# Side-chain requirements of a nanobody against a bacterial methyltransferase

A protein surface that mixes small apolar side chains with charged groups and exposed backbone poses a double problem: a binder must cover the former while replacing the hydrogen bonds that the latter make with water. The site studied here, on a bacterial class I SAM-dependent methyltransferase, was of this kind. All structures and binding effects below were computed, not measured.

Target sequence: MNYYQNFNSTILDLVEESAVNFCEFGCGAGSLAQAVKKKIPHARYTGVDIAAEPLAQARHVLDNSILLNLDACPRWDENPQLLASRPSEGFDCIVFGDVLEHLYEPEKSVDQAAHWLRPGGCLIASVPNVQHW

Starting nanobody: QVQLVESGGALVQPGGSLRLSCAASGFTVSLFNMRWYRQAPGKEREWVAGMMNFDGSTSYEDSVKGRFTISRDDARNTVYLQMNSLKPEDTAVYYCNVALNEDYWGQGTQVTVSS

Numbering is sequential along each chain and follows no antibody scheme, and residues belong to the binder unless assigned to the target. Each variant was compared with its parent, the best design up to that point.

1. T58Q was modeled, and it appeared to enhance binding. This CDR2 residue only grazed target Arg59, whether as threonine or glutamine. Met52 gained packing on target Ala56, so the benefit may have been indirect. The substitution was kept.

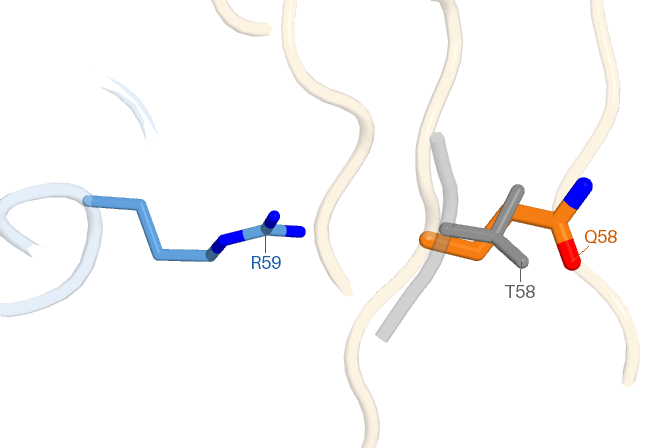
T58Q beside target Arg59, with the old side chain gray, the new one orange and target residues blue. Here and below, any dashes link polar atoms that lie close in one sampled model; a bond that most other predictions lack is treated as absent in the text.

2. With D55I+L100M, the binder was predicted to outperform its parent. Asp55 had brushed target Ala56, whereas Ile55 made no persistent contact. Met100 in CDR3 retained leucine's packing on target Ala84 and its backbone hydrogen bonds to target Arg44 and Asn64. In CDR1, Phe32 reached target Pro80, while Asn33 replaced Leu31 as a hydrogen-bond partner of target Gln81 and now bonded to the backbone of target Ser65. Removing a charge near an apolar patch may have helped, but neither substitution was isolated. Both were carried forward.

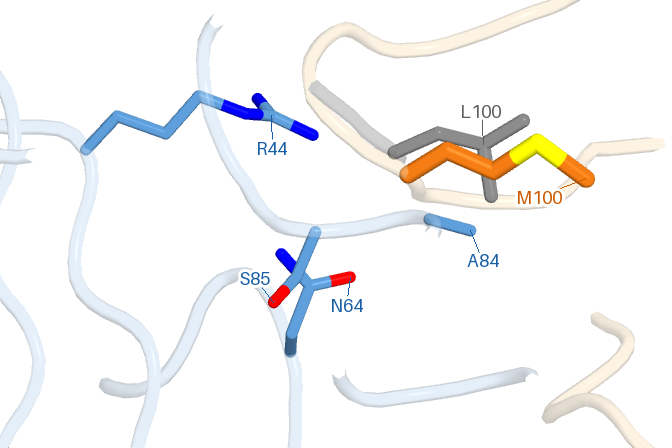
L100M with target Arg44, Asn64, Ala84 and Ser85.

3. Following L31V, predicted binding was essentially unchanged. The shorter valine still rested on target Pro80, although Phe32 lost its contact there. Either aliphatic residue seemed adequate, and Leu31 was retained.

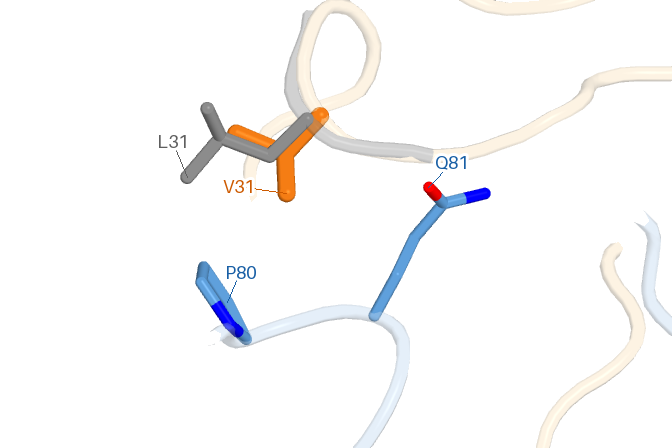
L31V with target Pro80 and Gln81.

4. When A99N was modeled, it appeared to impair binding severely. Ala99 in CDR3 had lain just within reach of target Arg44, Asp63 and Asn64, and the variant could not be placed reliably. The larger amide may have lacked room beside the loop's backbone hydrogen bonds.

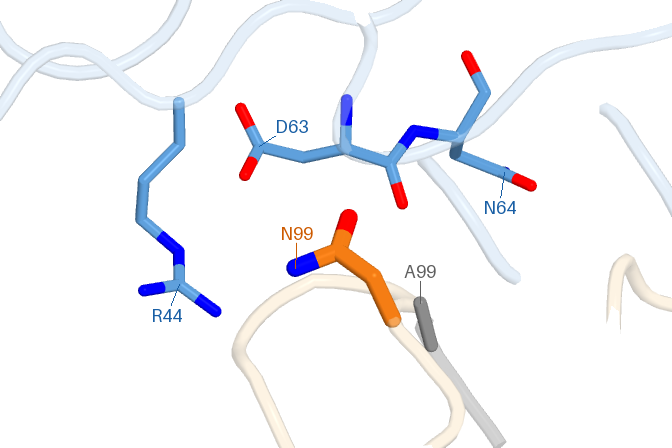
A99N with target Arg44, Asp63 and Asn64.

5. The F32S variant was predicted to fall far short of its parent. Phe32 had covered target Pro80, Gln81 and Ala84, and no dependable binding geometry emerged without it. A small hydroxyl side chain presumably could not replace the ring on this helical surface.

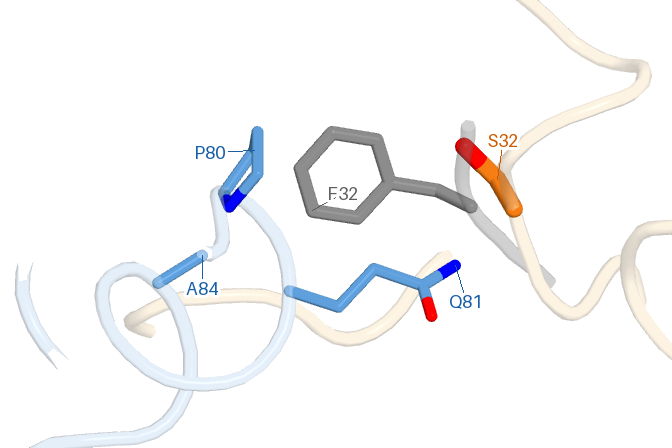
F32S with target Pro80, Gln81 and Ala84.

6. After L31N+S59W, computed binding was much weaker. Asn31 still lay against target Pro80. Ser59 had both hydrogen-bonded to and packed against target Arg59, whereas Trp59 settled on target Ala52 and Ala56, and Phe54 lost target Ala52 and Leu67. The indole may have competed with Phe54 for one patch, although a cost from the polar Asn31 could not be excluded.

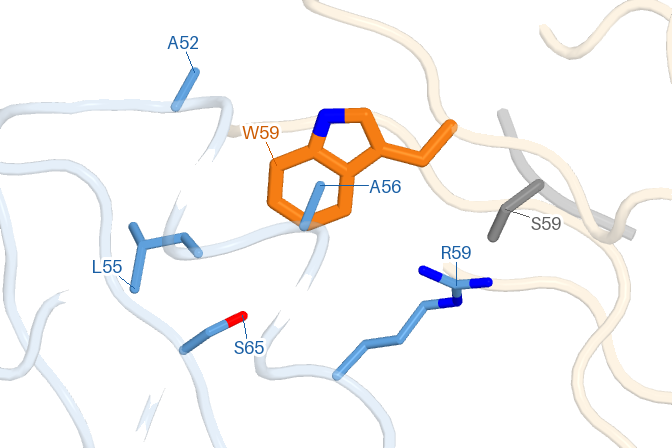
S59W with target Ala52, Leu55, Ala56, Arg59 and Ser65.

7. Modeling of M100H+N101Y indicated a large loss of binding. The parent residues had made backbone hydrogen bonds to target Arg44, Asn64 and Ala84, with Met100 also lying against that alanine. The variant had no well-defined placement, perhaps because two adjacent rings prevented so close a backbone approach.

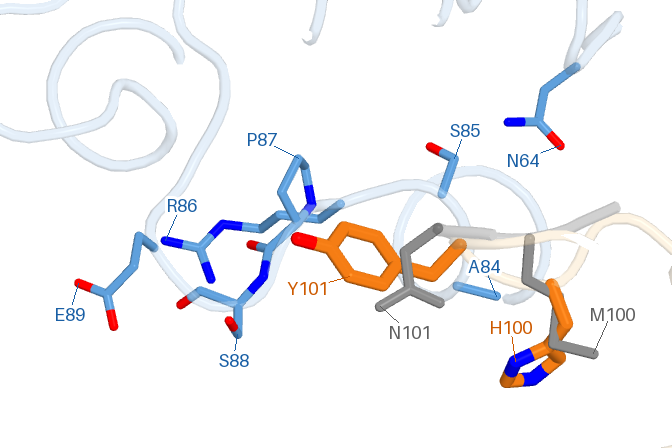
M100H+N101Y overlaid on the parent's pose, with target Asn64 and Ala84 through Glu89.

8. With F32L, the binder was expected to underperform its parent by a wide margin. Leucine preserved apolar character, yet no reliable complex was obtained. Together with F32S, this suggested that target Pro80, Gln81 and Ala84 called for a broad, flat ring and that hydrophobicity alone was insufficient.

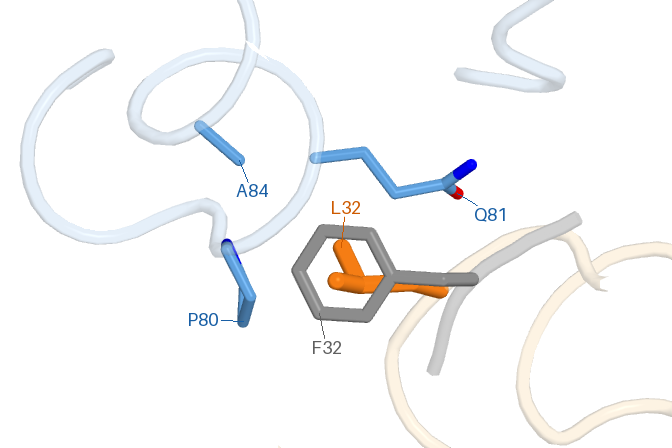
F32L with target Pro80, Gln81 and Ala84.

9. Following R35K, the complex showed about the same predicted binding. Both cations made only marginal contact from CDR1 with target Asp63, and new packing of Met52 on target Leu55 brought no evident gain. The parent was retained.

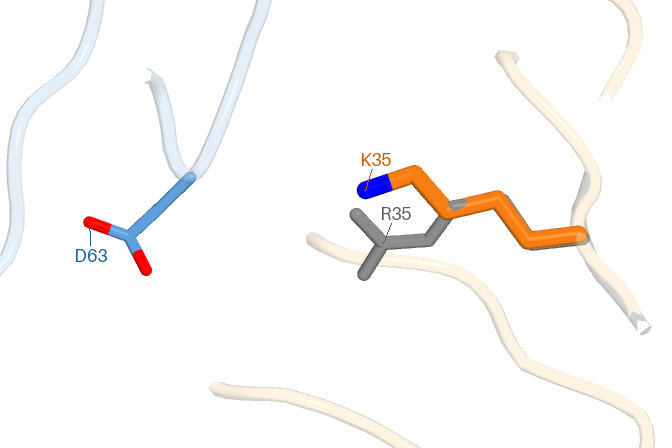
R35K with target Asp63.

10. R35K+M52W was modeled next, and it appeared to strengthen binding. Lys35 remained peripheral. Met52 in CDR2 had contacted target Ala56 and Ser65, whereas Trp52 lay against target Arg59, and Phe54 gained target Leu55, Ala56 and Ser65. Asn33 lost its bond to target Gln81, and Ser59 its packing on target Arg59. Because R35K alone had been neutral, tryptophan probably supplied the gain: an indole suits the flat, charged end of arginine, and its placement may have freed room for Phe54. Both substitutions entered the parent.

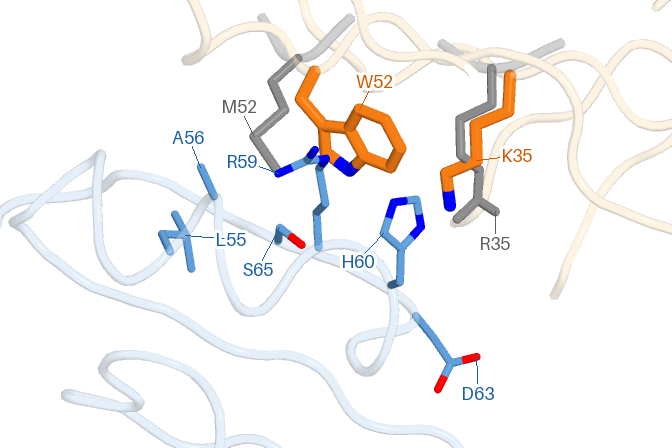
R35K+M52W with target Leu55, Ala56, Arg59, His60, Asp63 and Ser65.

11. The N33Q+W52S variant was predicted to perform far below the new parent. Asn33 had bonded to the backbone of target Ser65 and Trp52 had covered target Arg59, but the variant's orientation was uncertain. A longer amide could have misplaced the bond, and serine removed the aromatic surface; either may have been responsible.

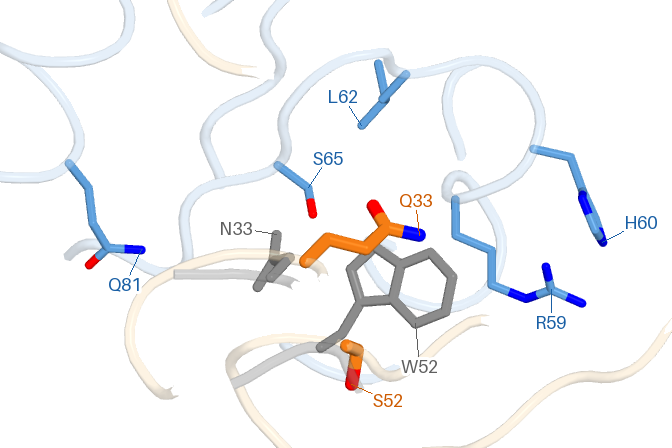
N33Q+W52S with target Arg59, His60, Leu62, Ser65 and Gln81.

12. After I55N+M100Q, modeled binding deteriorated sharply. Ile55 had by now come to rest on target Ala56, a contact that Asn55 did not maintain. Gln100 preserved methionine's contacts, but Phe32 lost target Pro80 and Phe54 lost target Ser65. Both substitutions put amides near target alanines, whose methyl groups could offer little in return for lost hydration, though their separate costs were unresolved.

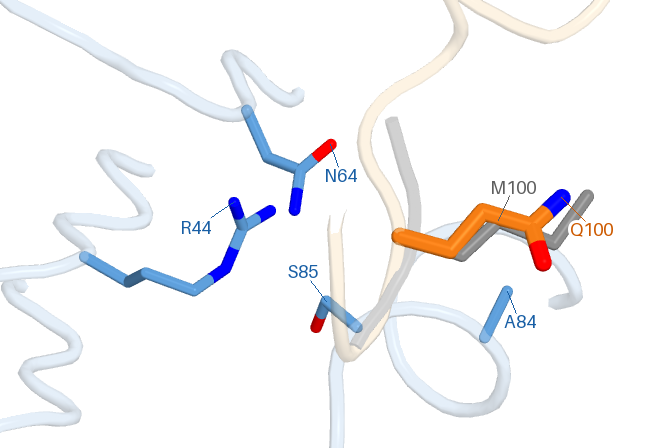
M100Q with target Arg44, Asn64, Ala84 and Ser85.

13. In the model, F54L+E102Y appeared to weaken binding greatly. Phe54 had spanned target Ala52, Leu55, Ala56, Ser65 and Leu67, whereas Leu54 held no lasting contact, and Ile55, Ser59 and Met100 each lost an interaction. Tyr102 kept glutamate's backbone hydrogen bond to target Arg44. Loss of the Phe54 ring was the likelier cause, although removing an acid near that arginine may also have mattered.

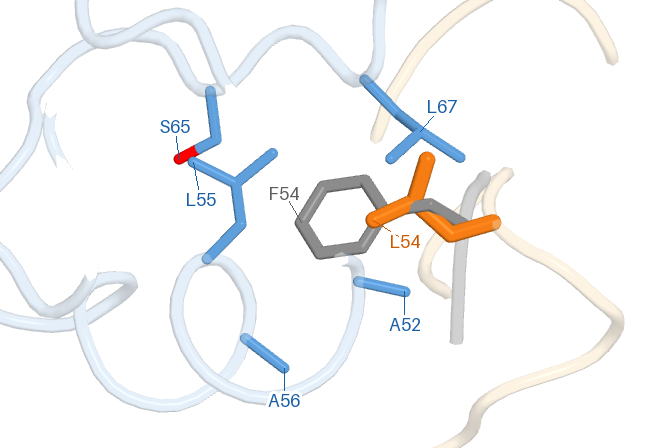
F54L with target Ala52, Leu55, Ala56, Ser65 and Leu67.

14. With W52S+M100I, the binder was predicted to fare far worse than its parent. No trustworthy arrangement of the complex was found. Serine again removed the indole that had covered target Arg59, while β-branched isoleucine may have disturbed the backbone bonds to target Arg44 and Asn64. Neither substitution was examined alone.

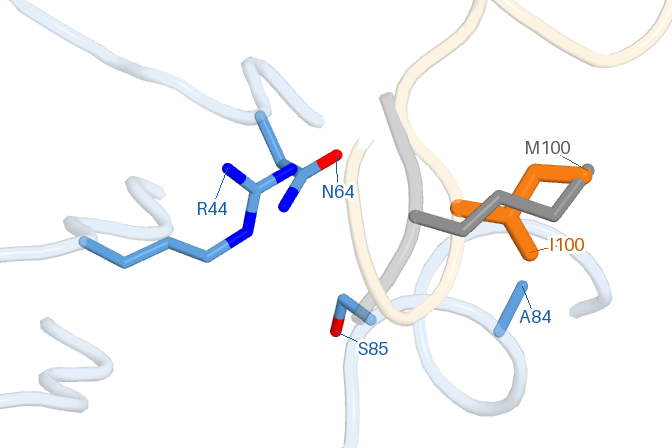
M100I overlaid on the parent's pose, with target Arg44, Asn64, Ala84 and Ser85.

15. Following L31P+S59G, predicted binding was impaired. Pro31 kept the contact with target Pro80 and added a backbone hydrogen bond to target Gln81. Gly59, however, lacked serine's bond to target Arg59, and Ile55 left target Ala56. These CDR2 losses may have outweighed the new bond.

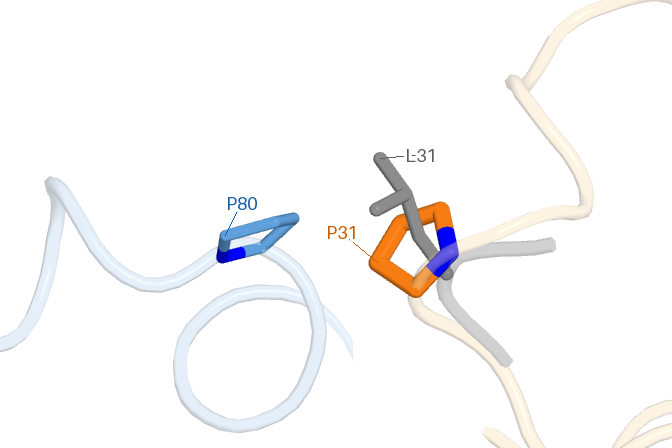
L31P with target Pro80.

16. When F32W+F54I was modeled, it appeared to reduce binding substantially. Trp32 held target Gln81 and Ala84 but exchanged target Pro80 for target Asn64, while Ile54 failed to reach target Ala56 and Leu67. Asn33, Asn53 and Ser59 lost hydrogen bonds, although Leu31 gained one. Enlarging one ring while removing the other plausibly shifted the interface, but their effects could not be separated.

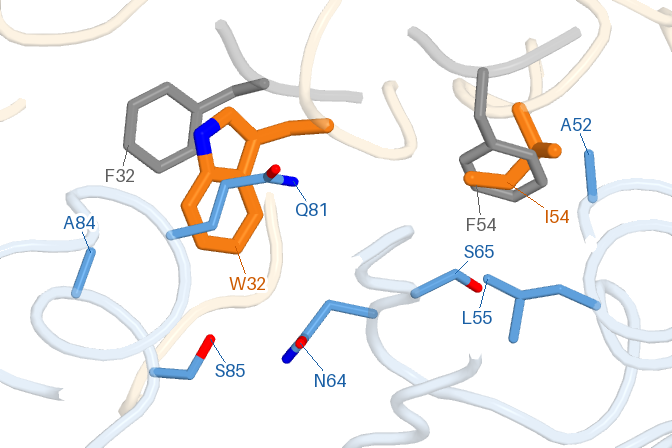
F32W+F54I with target Ala52, Leu55, Asn64, Ser65, Gln81, Ala84 and Ser85.

The best design was variant 10, which carried R35K+M52W+D55I+T58Q+L100M. Its interface was modeled with confidence, and it was predicted to bind far better than the starting nanobody.

Final sequence: QVQLVESGGALVQPGGSLRLSCAASGFTVSLFNMKWYRQAPGKEREWVAGMWNFIGSQSYEDSVKGRFTISRDDARNTVYLQMNSLKPEDTAVYYCNVAMNEDYWGQGTQVTVSS

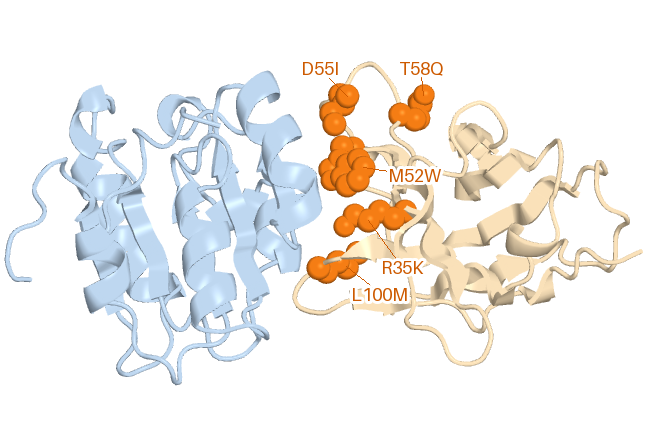
The final complex, with the target pale blue, the binder pale orange and side chains that differ from the start as orange spheres.

Overall, the predictions favored aromatic cover at three places: Phe32 on the target helix bearing Pro80, Gln81 and Ala84; Phe54 across target Ala52, Leu55, Ala56, Ser65 and Leu67; and Trp52 against target Arg59. Apolar Ile55 and Met100 were preferred as a pair near target Ala56 and Ala84. Short polar side chains at 33, 53 and 59 supplied hydrogen bonds, while the backbone of residues 100 to 102 engaged target Arg44, Asn64 and Ala84, and Asp103 formed a salt bridge with that arginine. Glutamine was favored over threonine at 58 without a clear structural reason, and positions 31 and 35 tolerated conservative changes. The predictions argued most directly against shrinking Phe32 or placing a larger polar residue at 99. Paired substitutions also cautioned against aliphatic residues at 54, serine at 52, tryptophan or glycine at 59, and adjacent rings at 100 and 101.